Biochemist: What is the target, and how does the starting design sit on it?

The target, a molybdopterin adenylyltransferase from the Terrabacteria group: MLTAKVITVSDRSFCGEREDLSGPAVKNLLERAGYAVGAVEVLPDEQPRIESALIHAADEEKLALIVTTGGTGFAPRDVTPEATIKVCEKLAPGIPEAMRAASMQITPKACLSRAAAGIRGTSLIINLPGSPKGACENLQAVLEPIEHGIYILQGGKE

The starting design, a 75-residue minibinder: GKSILELFAAFFGLDPDEARAIMRQIDDDREPFEEFFDFYQNVDWDDPTPEEAARFLAFFREVNRAIDELEARQQ

Co-folded model of the target and the binder:
């Protein structure tokens, strides 16, 4: 069973001013897809803390899939892609391309996503939009192919 | 586009038969699925109101409860 972690990046959710809707929804979708998912972690929109959480999940917990939700837009404090790019050893640009392509069929605003995806060690890291609708739609678009990619990353063979 | 059934199934990670069973179970008891779907498509998910968030969470819990019941009957 592949392991996963969901990290919600939201200043308002972190300080308790806004209930986290996206983290639980993404966790549920991953569990239905067969992942073992721990408790959702909520972080503020602070790049060093996002980096530290991603590194810990990849290096210490050695989780197969790490997904973030939030911090991928144009707001001044949106830094999740920058944190992700900084901690990844390889980028996987086809994943956010596929997510944007699918989302463009629903809304032209999808072109404003700055989501990234990459590899650190044996972990795949993917940024999702901050809304439950957007996060689940984006993740669903790539669930099947990333399962195969993670299998290879974890030492599997074609 | 995609049918309401397909979008529901995708969001909750269900196959079509599971999605139909769940939709049938919740349709008459709490909130018509079509009314929820219309609500779901029209919320500004970048800034939902507390009332909209509560409505989403209530539906989310009800669906997951129905899924758990369905899985228990199949085992």
């Amino acid at each position: 069973m592949l392991t996963a972690k969901v990290i919600t990046v939201s200043d308002r959710s972190f300080c308790g001013e806004r209930e986290d809707l996206s983290g639980p929804a993404v966790k549920n979708l991953l569990e239905r897809a067969g992942y073992a998912v721990g408790a959702v972690e909520v972080l503020p929109d602070e790049q060093p803390r996002i980096e530290s959480a991603l590194i810990h999940a990849a290096d210490e917990e050695k989780l197969a899939l790490i997904v973030t939700t939030g911090g991928t837009g144009f707001a001044p404090r949106d830094v999740t892609p920058e944190a992700t790019i900084k901690v990844c050893e390889k980028l996987a640009p086809g994943i956010p391309e596929a997510m944007r392509a699918a989302s463009m069929q629903i809304t032209p605003k999808a072109c404003l996503s700055r989501a990234a995806a990459g590899i650190r060690g044996t972990s795949l890291i993917i940024n999702l939009p901050g809304s439950p609708k957007g996060a689940c739609e984006n993740l669903q678009a790539v669930l099947e192919p990333i399962e195969h990619g993670i299998y290879i990353l974890q030492g599997g063979k074609e | 586009g995609k049918s309401i059934l397909e979008l529901f199934a995708a969001f909750f990670g269900l196959d079509p038969d599971e999605a139909r069973a769940i939709m049938r179970q919740i349709d008459d008891d709490r909130e018509p699925f079509e009314e929820f779907f219309d609500f779901y498509q029209n919320v500004d998910w970048d800034d939902p109101t507390p009332e909209e968030a509560a409505r989403f969470l209530a539906f989310f819990r009800e669906v997951n409860r129905a899924i758990d019941e369905l899985e228990a009957r199949q085992q």

Structural biologist: Every structure here is computed, and every verdict on binding is calculated from those structures, with nothing measured.

The binder's helix 4 lies along the target. Its Ala53, Phe56 and Leu57 gather around target Leu21, its Phe60 covers target Pro24, Ala25 and Asn28, and its Ile67, Asp68 and Glu71 meet target Arg32. Binder Phe11, Tyr40 and Trp45 reach the target's stretch from Ser131 to Cys136, while binder Asp46 and Asp47 engage target Arg18 and Arg12. Each candidate is made from the incumbent, the best design so far, and compared with it.

Biochemist: Do Ala53Gln and Asn64Val strengthen the binder's hold?

Structural biologist: Yes, predicted binding is far stronger, and this becomes the incumbent. Both sit in helix 4. Gln53 rests on target Leu21 as alanine did, and Val64, like asparagine, only grazes target Asn28. Elsewhere, the backbone of binder Phe12 gains a hydrogen bond to that Asn28. The pair may seat the helices better, but neither swap can be credited alone.

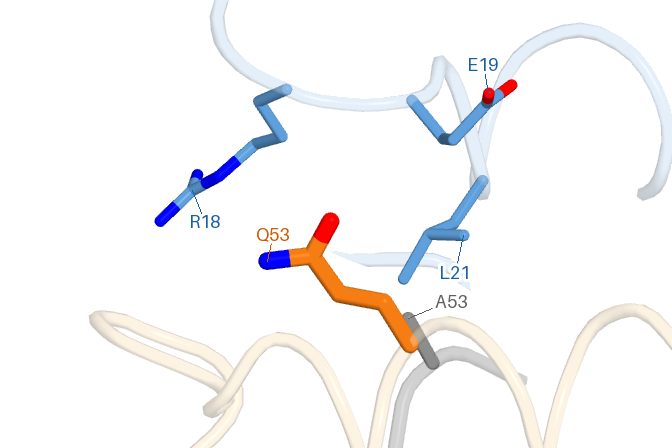
Ala53Gln near target Arg18, Glu19 and Leu21, with the old side chain gray, the new one orange and target residues blue. Each close-up shows one of several predicted models, with close polar atoms joined by dashes; the text counts only contacts that most of the models share.

Biochemist: Is the candidate with Phe12Tyr and Leu14Met a stronger binder than the incumbent?

Structural biologist: No, it is predicted to be far weaker. Phe12, in helix 1, supplied that backbone bond, and Leu14, in the following loop, leaned on target Arg32. The candidate has no reliable placement on the target. An added hydroxyl or a more flexible chain might disturb this corner.

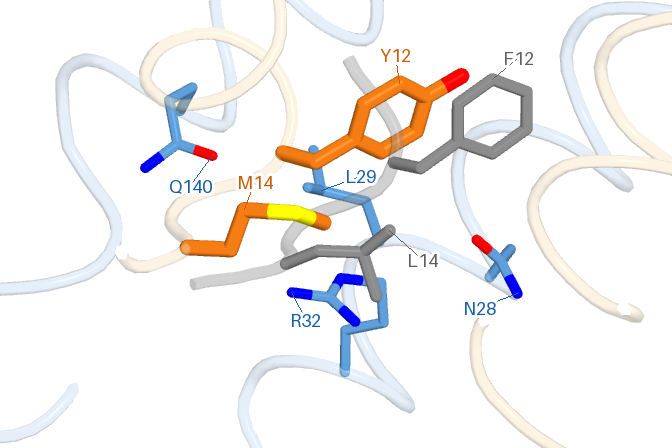
Phe12Tyr and Leu14Met with target Asn28, Leu29, Arg32 and Gln140.

Biochemist: Should I worry that Leu14Ala and Leu57Phe might wreck binding?

Structural biologist: Yes, binding is predicted to worsen sharply. Alanine shortens the loop side chain that reached target Arg32, while phenylalanine enlarges the helix 4 side chain lying against target Glu19 and Leu21. The complex becomes uncertain, perhaps through a gap at one site or crowding at the other.

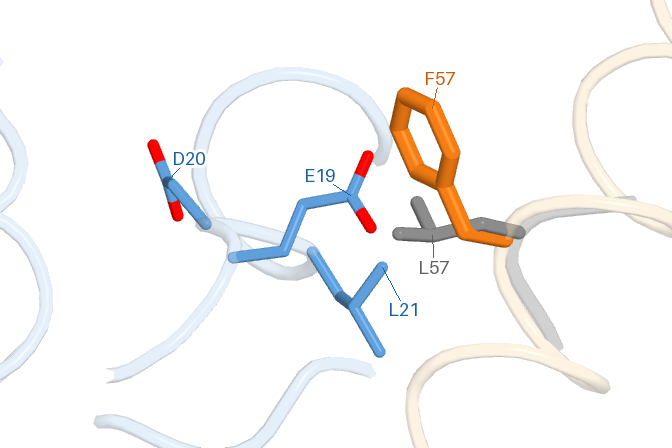
Leu57Phe beside target Glu19, Asp20 and Leu21.

Biochemist: Which word fits Ile67Gln, stronger or weaker?

Structural biologist: Weaker, by prediction. Ile67, in helix 4, lay against target Arg32. Glutamine only brushes that residue and target Asn28, and binder Phe12 loses its backbone bond. Arginine has a hydrocarbon stem beneath its charge, which probably suits a nonpolar neighbor better than an amide.

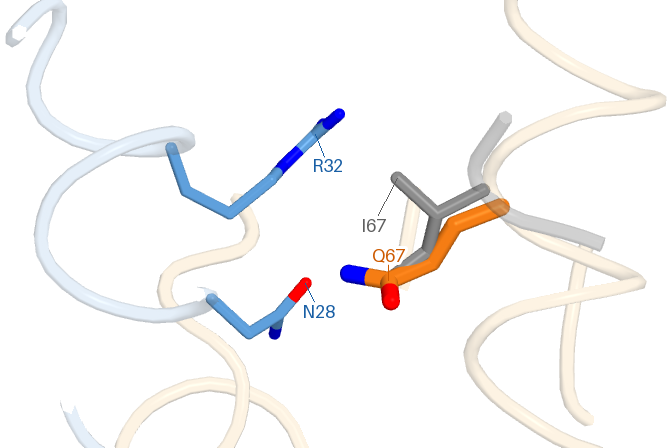
Ile67Gln with target Asn28 and Arg32.

Biochemist: Rank Phe12Leu plus Leu57Val against the incumbent. Which binds more strongly?

Structural biologist: The incumbent, by a wide predicted margin, and the candidate's position is unresolved. Both swaps stay hydrophobic but lose bulk. Valine may fall short of target Glu19 and Leu21. Phe12 bonded to target Asn28 through its backbone, so any harm from losing the ring may be indirect.

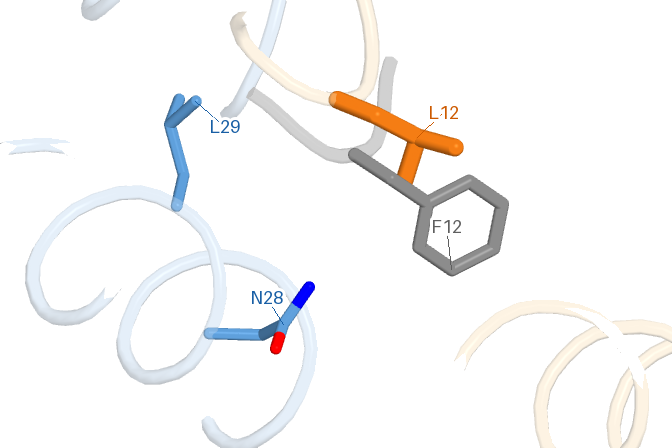
Phe12Leu near target Asn28 and Leu29.

Biochemist: Does Phe60Leu tighten the binder's grip?

Structural biologist: No, modelled binding gets far weaker, and no dependable arrangement emerges. Phe60 spans target Pro24, Ala25 and Asn28 from the middle of helix 4. This swap comes alone, so being hydrophobic appears insufficient here. That patch of target helix probably needs the ring's broad, flat face.

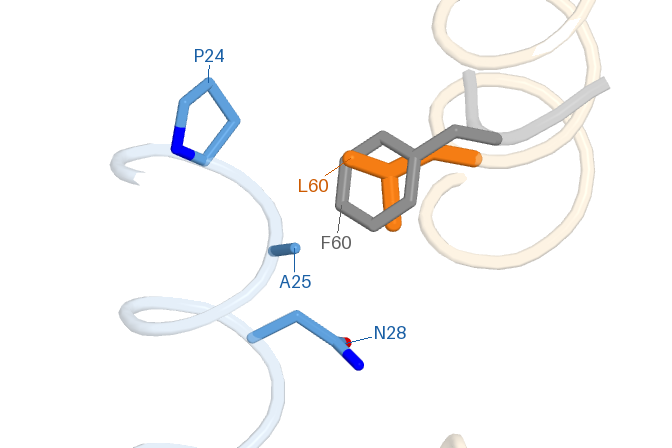
Phe60Leu over target Pro24, Ala25 and Asn28.

Biochemist: Does the candidate with Leu14Tyr and Glu71Asp outbind the incumbent?

Structural biologist: No, it is expected to bind much more weakly. Both residues served target Arg32, Leu14 by packing and Glu71, in helix 4, by a salt bridge. Tyrosine may be too bulky, or aspartate too short, but the model cannot place this binder well enough to tell.

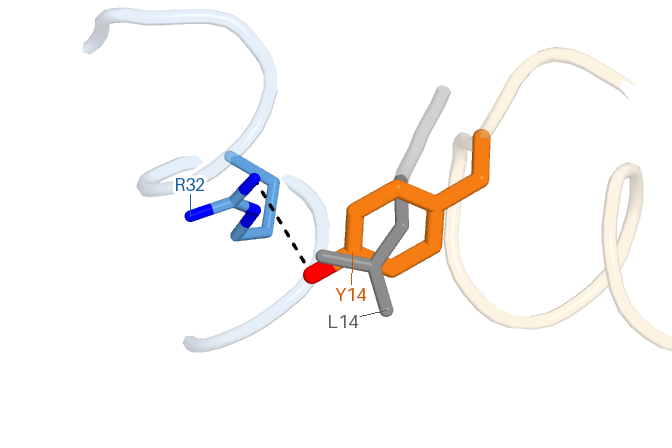
Leu14Tyr beside target Arg32.

Biochemist: Is there reason to fear for binding with Glu18Asp and Ile67Val?

Structural biologist: Yes, predicted binding drops. Binder Glu18, in helix 2, forms a salt bridge with target Arg32 in the incumbent, whereas aspartate keeps no lasting target contact. Val67 still rests on that arginine, but the backbone of binder Ala10 loses its hydrogen bond to target Gln140. The shortened acid is a plausible cause, though valine may contribute.

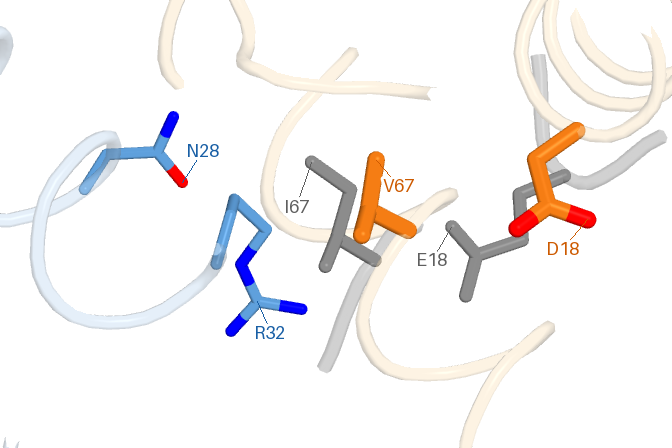
Ile67Val and Glu18Asp with target Asn28 and Arg32.

Biochemist: Stronger or weaker with Pro48Phe and Gln53Met?

Structural biologist: Far weaker in the prediction, with no convincing bound arrangement. Pro48, in the loop before helix 4, lay against target Arg18, and Gln53 against target Leu21. Losing proline may loosen the loop, and methionine gives up an amide that can hydrogen bond. Either could matter.

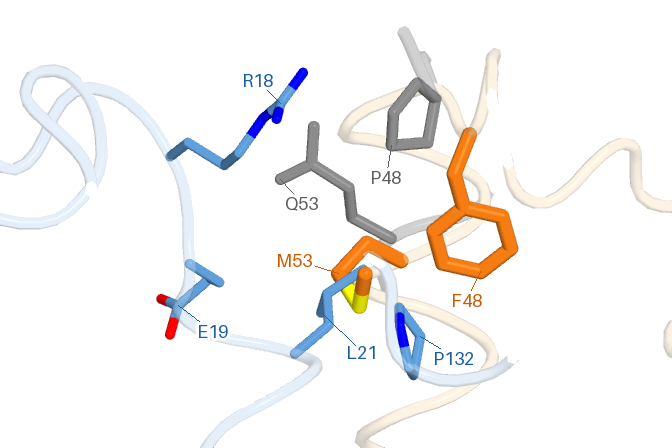
Gln53Met and Pro48Phe laid onto the earlier design's pose, with target Arg18, Glu19, Leu21 and Pro132.

Biochemist: Which ranks higher for binding, the incumbent or Ala10Gly with Phe56Asp?

Structural biologist: The incumbent is predicted to bind far more strongly, and the candidate finds no clear seat. Glycine could destabilize helix 1 where the Ala10 backbone bonds to target Gln140. Aspartate replaces a helix 4 ring that covered target Leu21 and Pro132, and burying a charge against such nonpolar residues is usually costly.

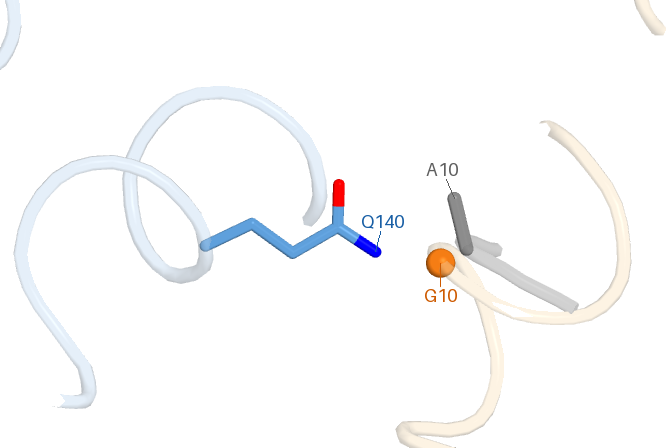
Ala10Gly laid onto the earlier design's pose, near target Gln140.

Biochemist: Does Val64Ser strengthen the hold on the target?

Structural biologist: No, computed binding falls steeply, and the placement becomes doubtful. Val64 only skims target Asn28, so its target contacts don't explain this. A nonpolar side chain here may support the binder's own packing, which would also fit the earlier gain when valine replaced asparagine alongside Ala53Gln.

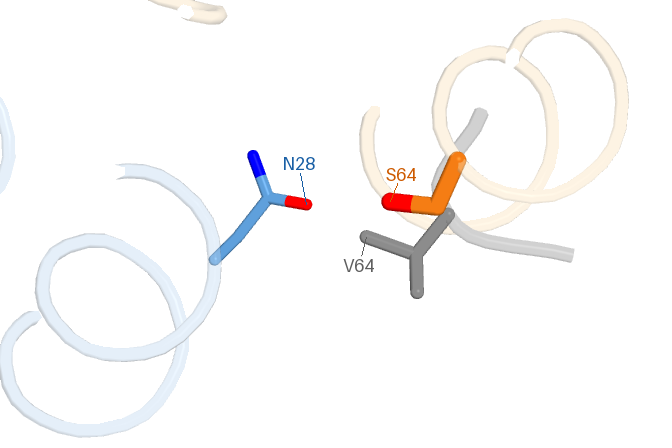
Val64Ser next to target Asn28.

Biochemist: Is the Phe11Thr and Phe60Ile candidate stronger than the incumbent?

Structural biologist: No, it is predicted to be much weaker, with no trustworthy complex. Two rings disappear, Phe11 from target Cys136 and Phe60 from target Pro24, Ala25 and Asn28. Isoleucine may cover that patch as poorly as leucine seems to, but the swap in helix 1 prevents a clean reading.

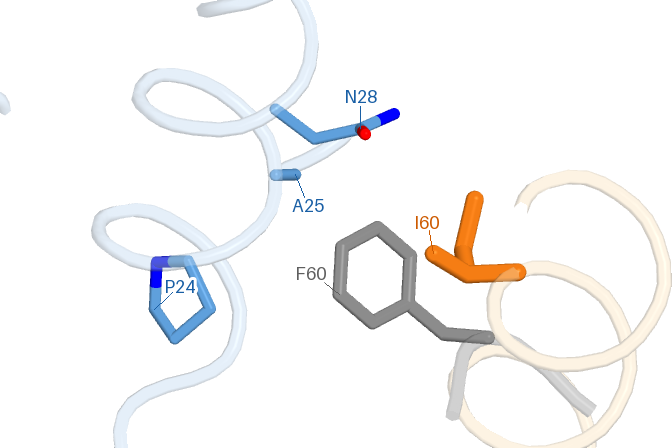
Phe60Ile over target Pro24, Ala25 and Asn28.

Biochemist: Should I be concerned about Glu18Asp together with Gln53Asn?

Structural biologist: Yes, binding is expected to weaken. Asn53 keeps the contact with target Leu21 and hydrogen bonds to the backbone of target Glu19, but binder Asp18 again loses the salt bridge to target Arg32. Both candidates carrying Glu18Asp fall behind, which suggests glutamate's reach matters, although that swap never appears alone.

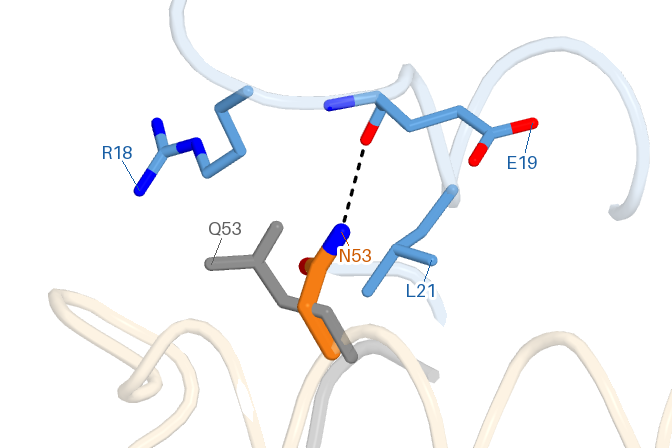
Gln53Asn with target Arg18, Glu19 and Leu21.

Biochemist: What is the word for Ala10Phe with Leu70Tyr, stronger or weaker?

Structural biologist: Stronger, as predicted, and both swaps enter the incumbent. Phe10 keeps the backbone bond to target Gln140 and adds packing against that residue and target Glu137, whose carbon stems can support a ring. Position 70, in helix 4, has no persistent target contact before or after. Phe10 is the likelier contributor, but an indirect effect of Tyr70 remains possible.

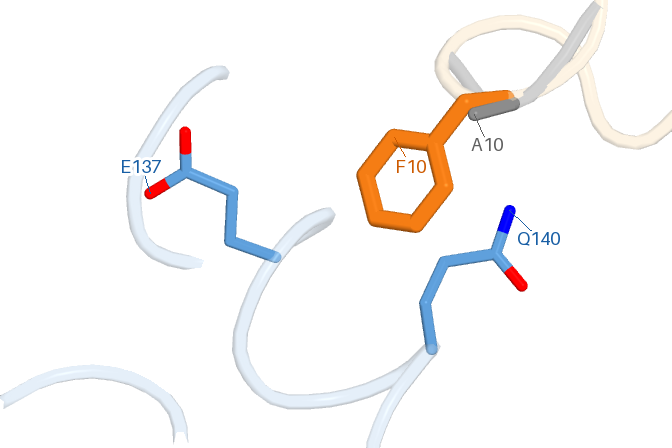
Ala10Phe beside target Glu137 and Gln140.

Biochemist: How does Phe10Thr with Phe60Asn rank against the incumbent?

Structural biologist: The incumbent is modelled as far stronger, and the candidate's orientation is uncertain. Threonine removes the ring lying on target Glu137 and Gln140, while asparagine puts a small polar group where a ring covered target Pro24 and Ala25. Lost nonpolar coverage is a likely reason, consistent with the other swaps at 60.

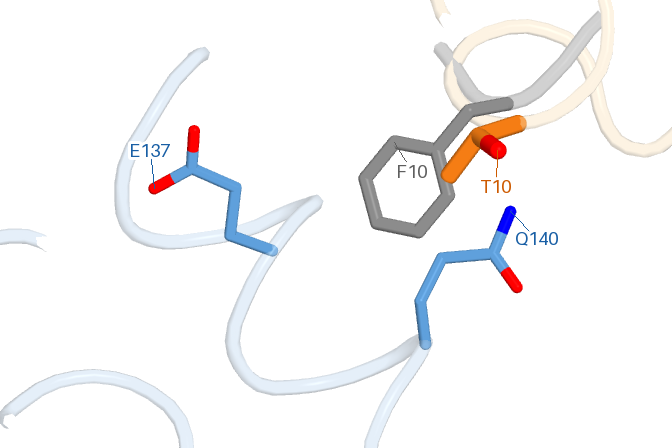
Phe10Thr beside target Glu137 and Gln140.

Biochemist: Do Asp46Glu and Leu57Glu improve the binder's hold?

Structural biologist: No, predicted binding is far weaker, and no credible docking results. Asp46, in a loop, only grazes target Arg18 in the incumbent. Glu57 would bring a negative charge against target Leu21 and near acidic target Glu19 and Asp20. That looks unfavorable, though every swap at 57 has had a companion.

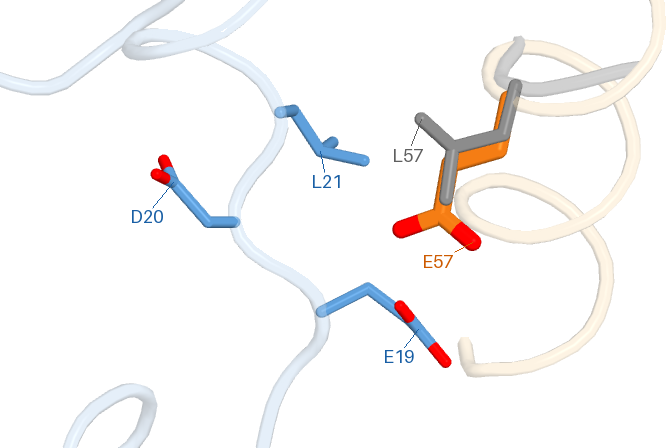
Leu57Glu laid onto the earlier design's pose, with target Glu19, Asp20 and Leu21.

Biochemist: Is the Asp68Lys candidate a stronger binder than the incumbent?

Structural biologist: Yes, it is predicted to be far stronger, and it takes over. Asp68, in helix 4, began with a salt bridge to target Arg32 but only brushes it in the incumbent. Lysine lightly touches target Glu31 instead, and binder Phe10 gains packing on target Cys136. A positive charge near that glutamate may help, but no salt bridge appears, and these modest changes don't fully explain the gain.

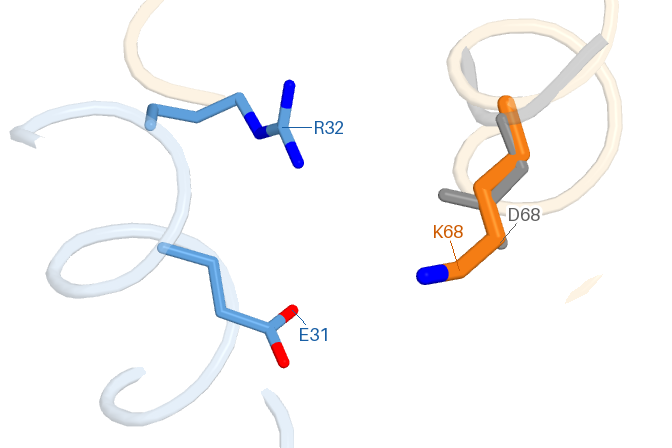
Asp68Lys with target Glu31 and Arg32.

Biochemist: Which design is best overall?

Structural biologist: That one, carrying Ala10Phe, Ala53Gln, Asn64Val, Asp68Lys and Leu70Tyr. Its modelled interface is confident, and it is predicted to bind far more strongly than the start.

Its sequence: GKSILELFAFFFGLDPDEARAIMRQIDDDREPFEEFFDFYQNVDWDDPTPEEQARFLAFFREVVRAIKEYEARQQ

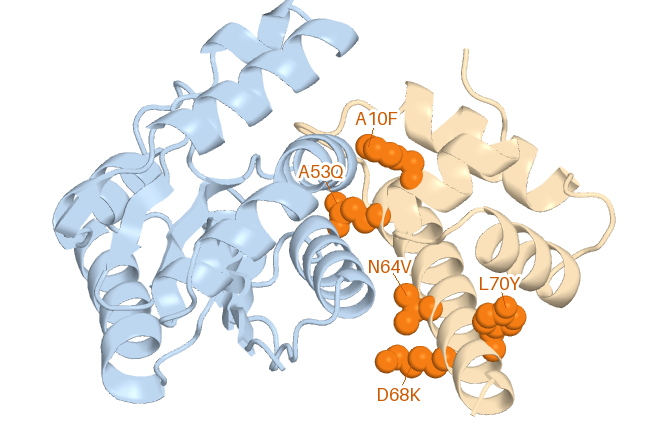
The whole final complex, with the target pale blue, the binder pale orange and side chains that differ from the start as orange spheres.

Biochemist: So what does this target want from a binder?

Structural biologist: The predictions favor broad nonpolar coverage. Binder Phe60 has the clearest case, over target Pro24, Ala25 and Asn28. Binder Trp45, Phe56 and Leu57 surround target Leu21, while binder Phe10, Phe11 and Tyr40 extend coverage over the target's Pro132 to Gln140 region. Trp45 and Tyr40 are never varied, so their case rests on contacts alone.

At target Arg32, they favor nonpolar binder Leu14 and Ile67 together with long acids. Binder Glu71 holds a salt bridge there in the final design, as Glu18 does earlier. The other polar anchors are binder Asp47 with target Arg12 and Arg18, binder Gln53 with the backbone of target Glu19, and the binder's backbone at 10, 12 and 46.

They also prefer valine to serine at binder position 64 and lysine to aspartate at 68, despite slight target contact. They disfavor losing the ring at 60 or putting glutamine at 67. With less certainty, since the swaps come in pairs, they argue against shortened acids near target Arg32, charges at binder positions 56 and 57, and replacing binder Phe12 or Leu14.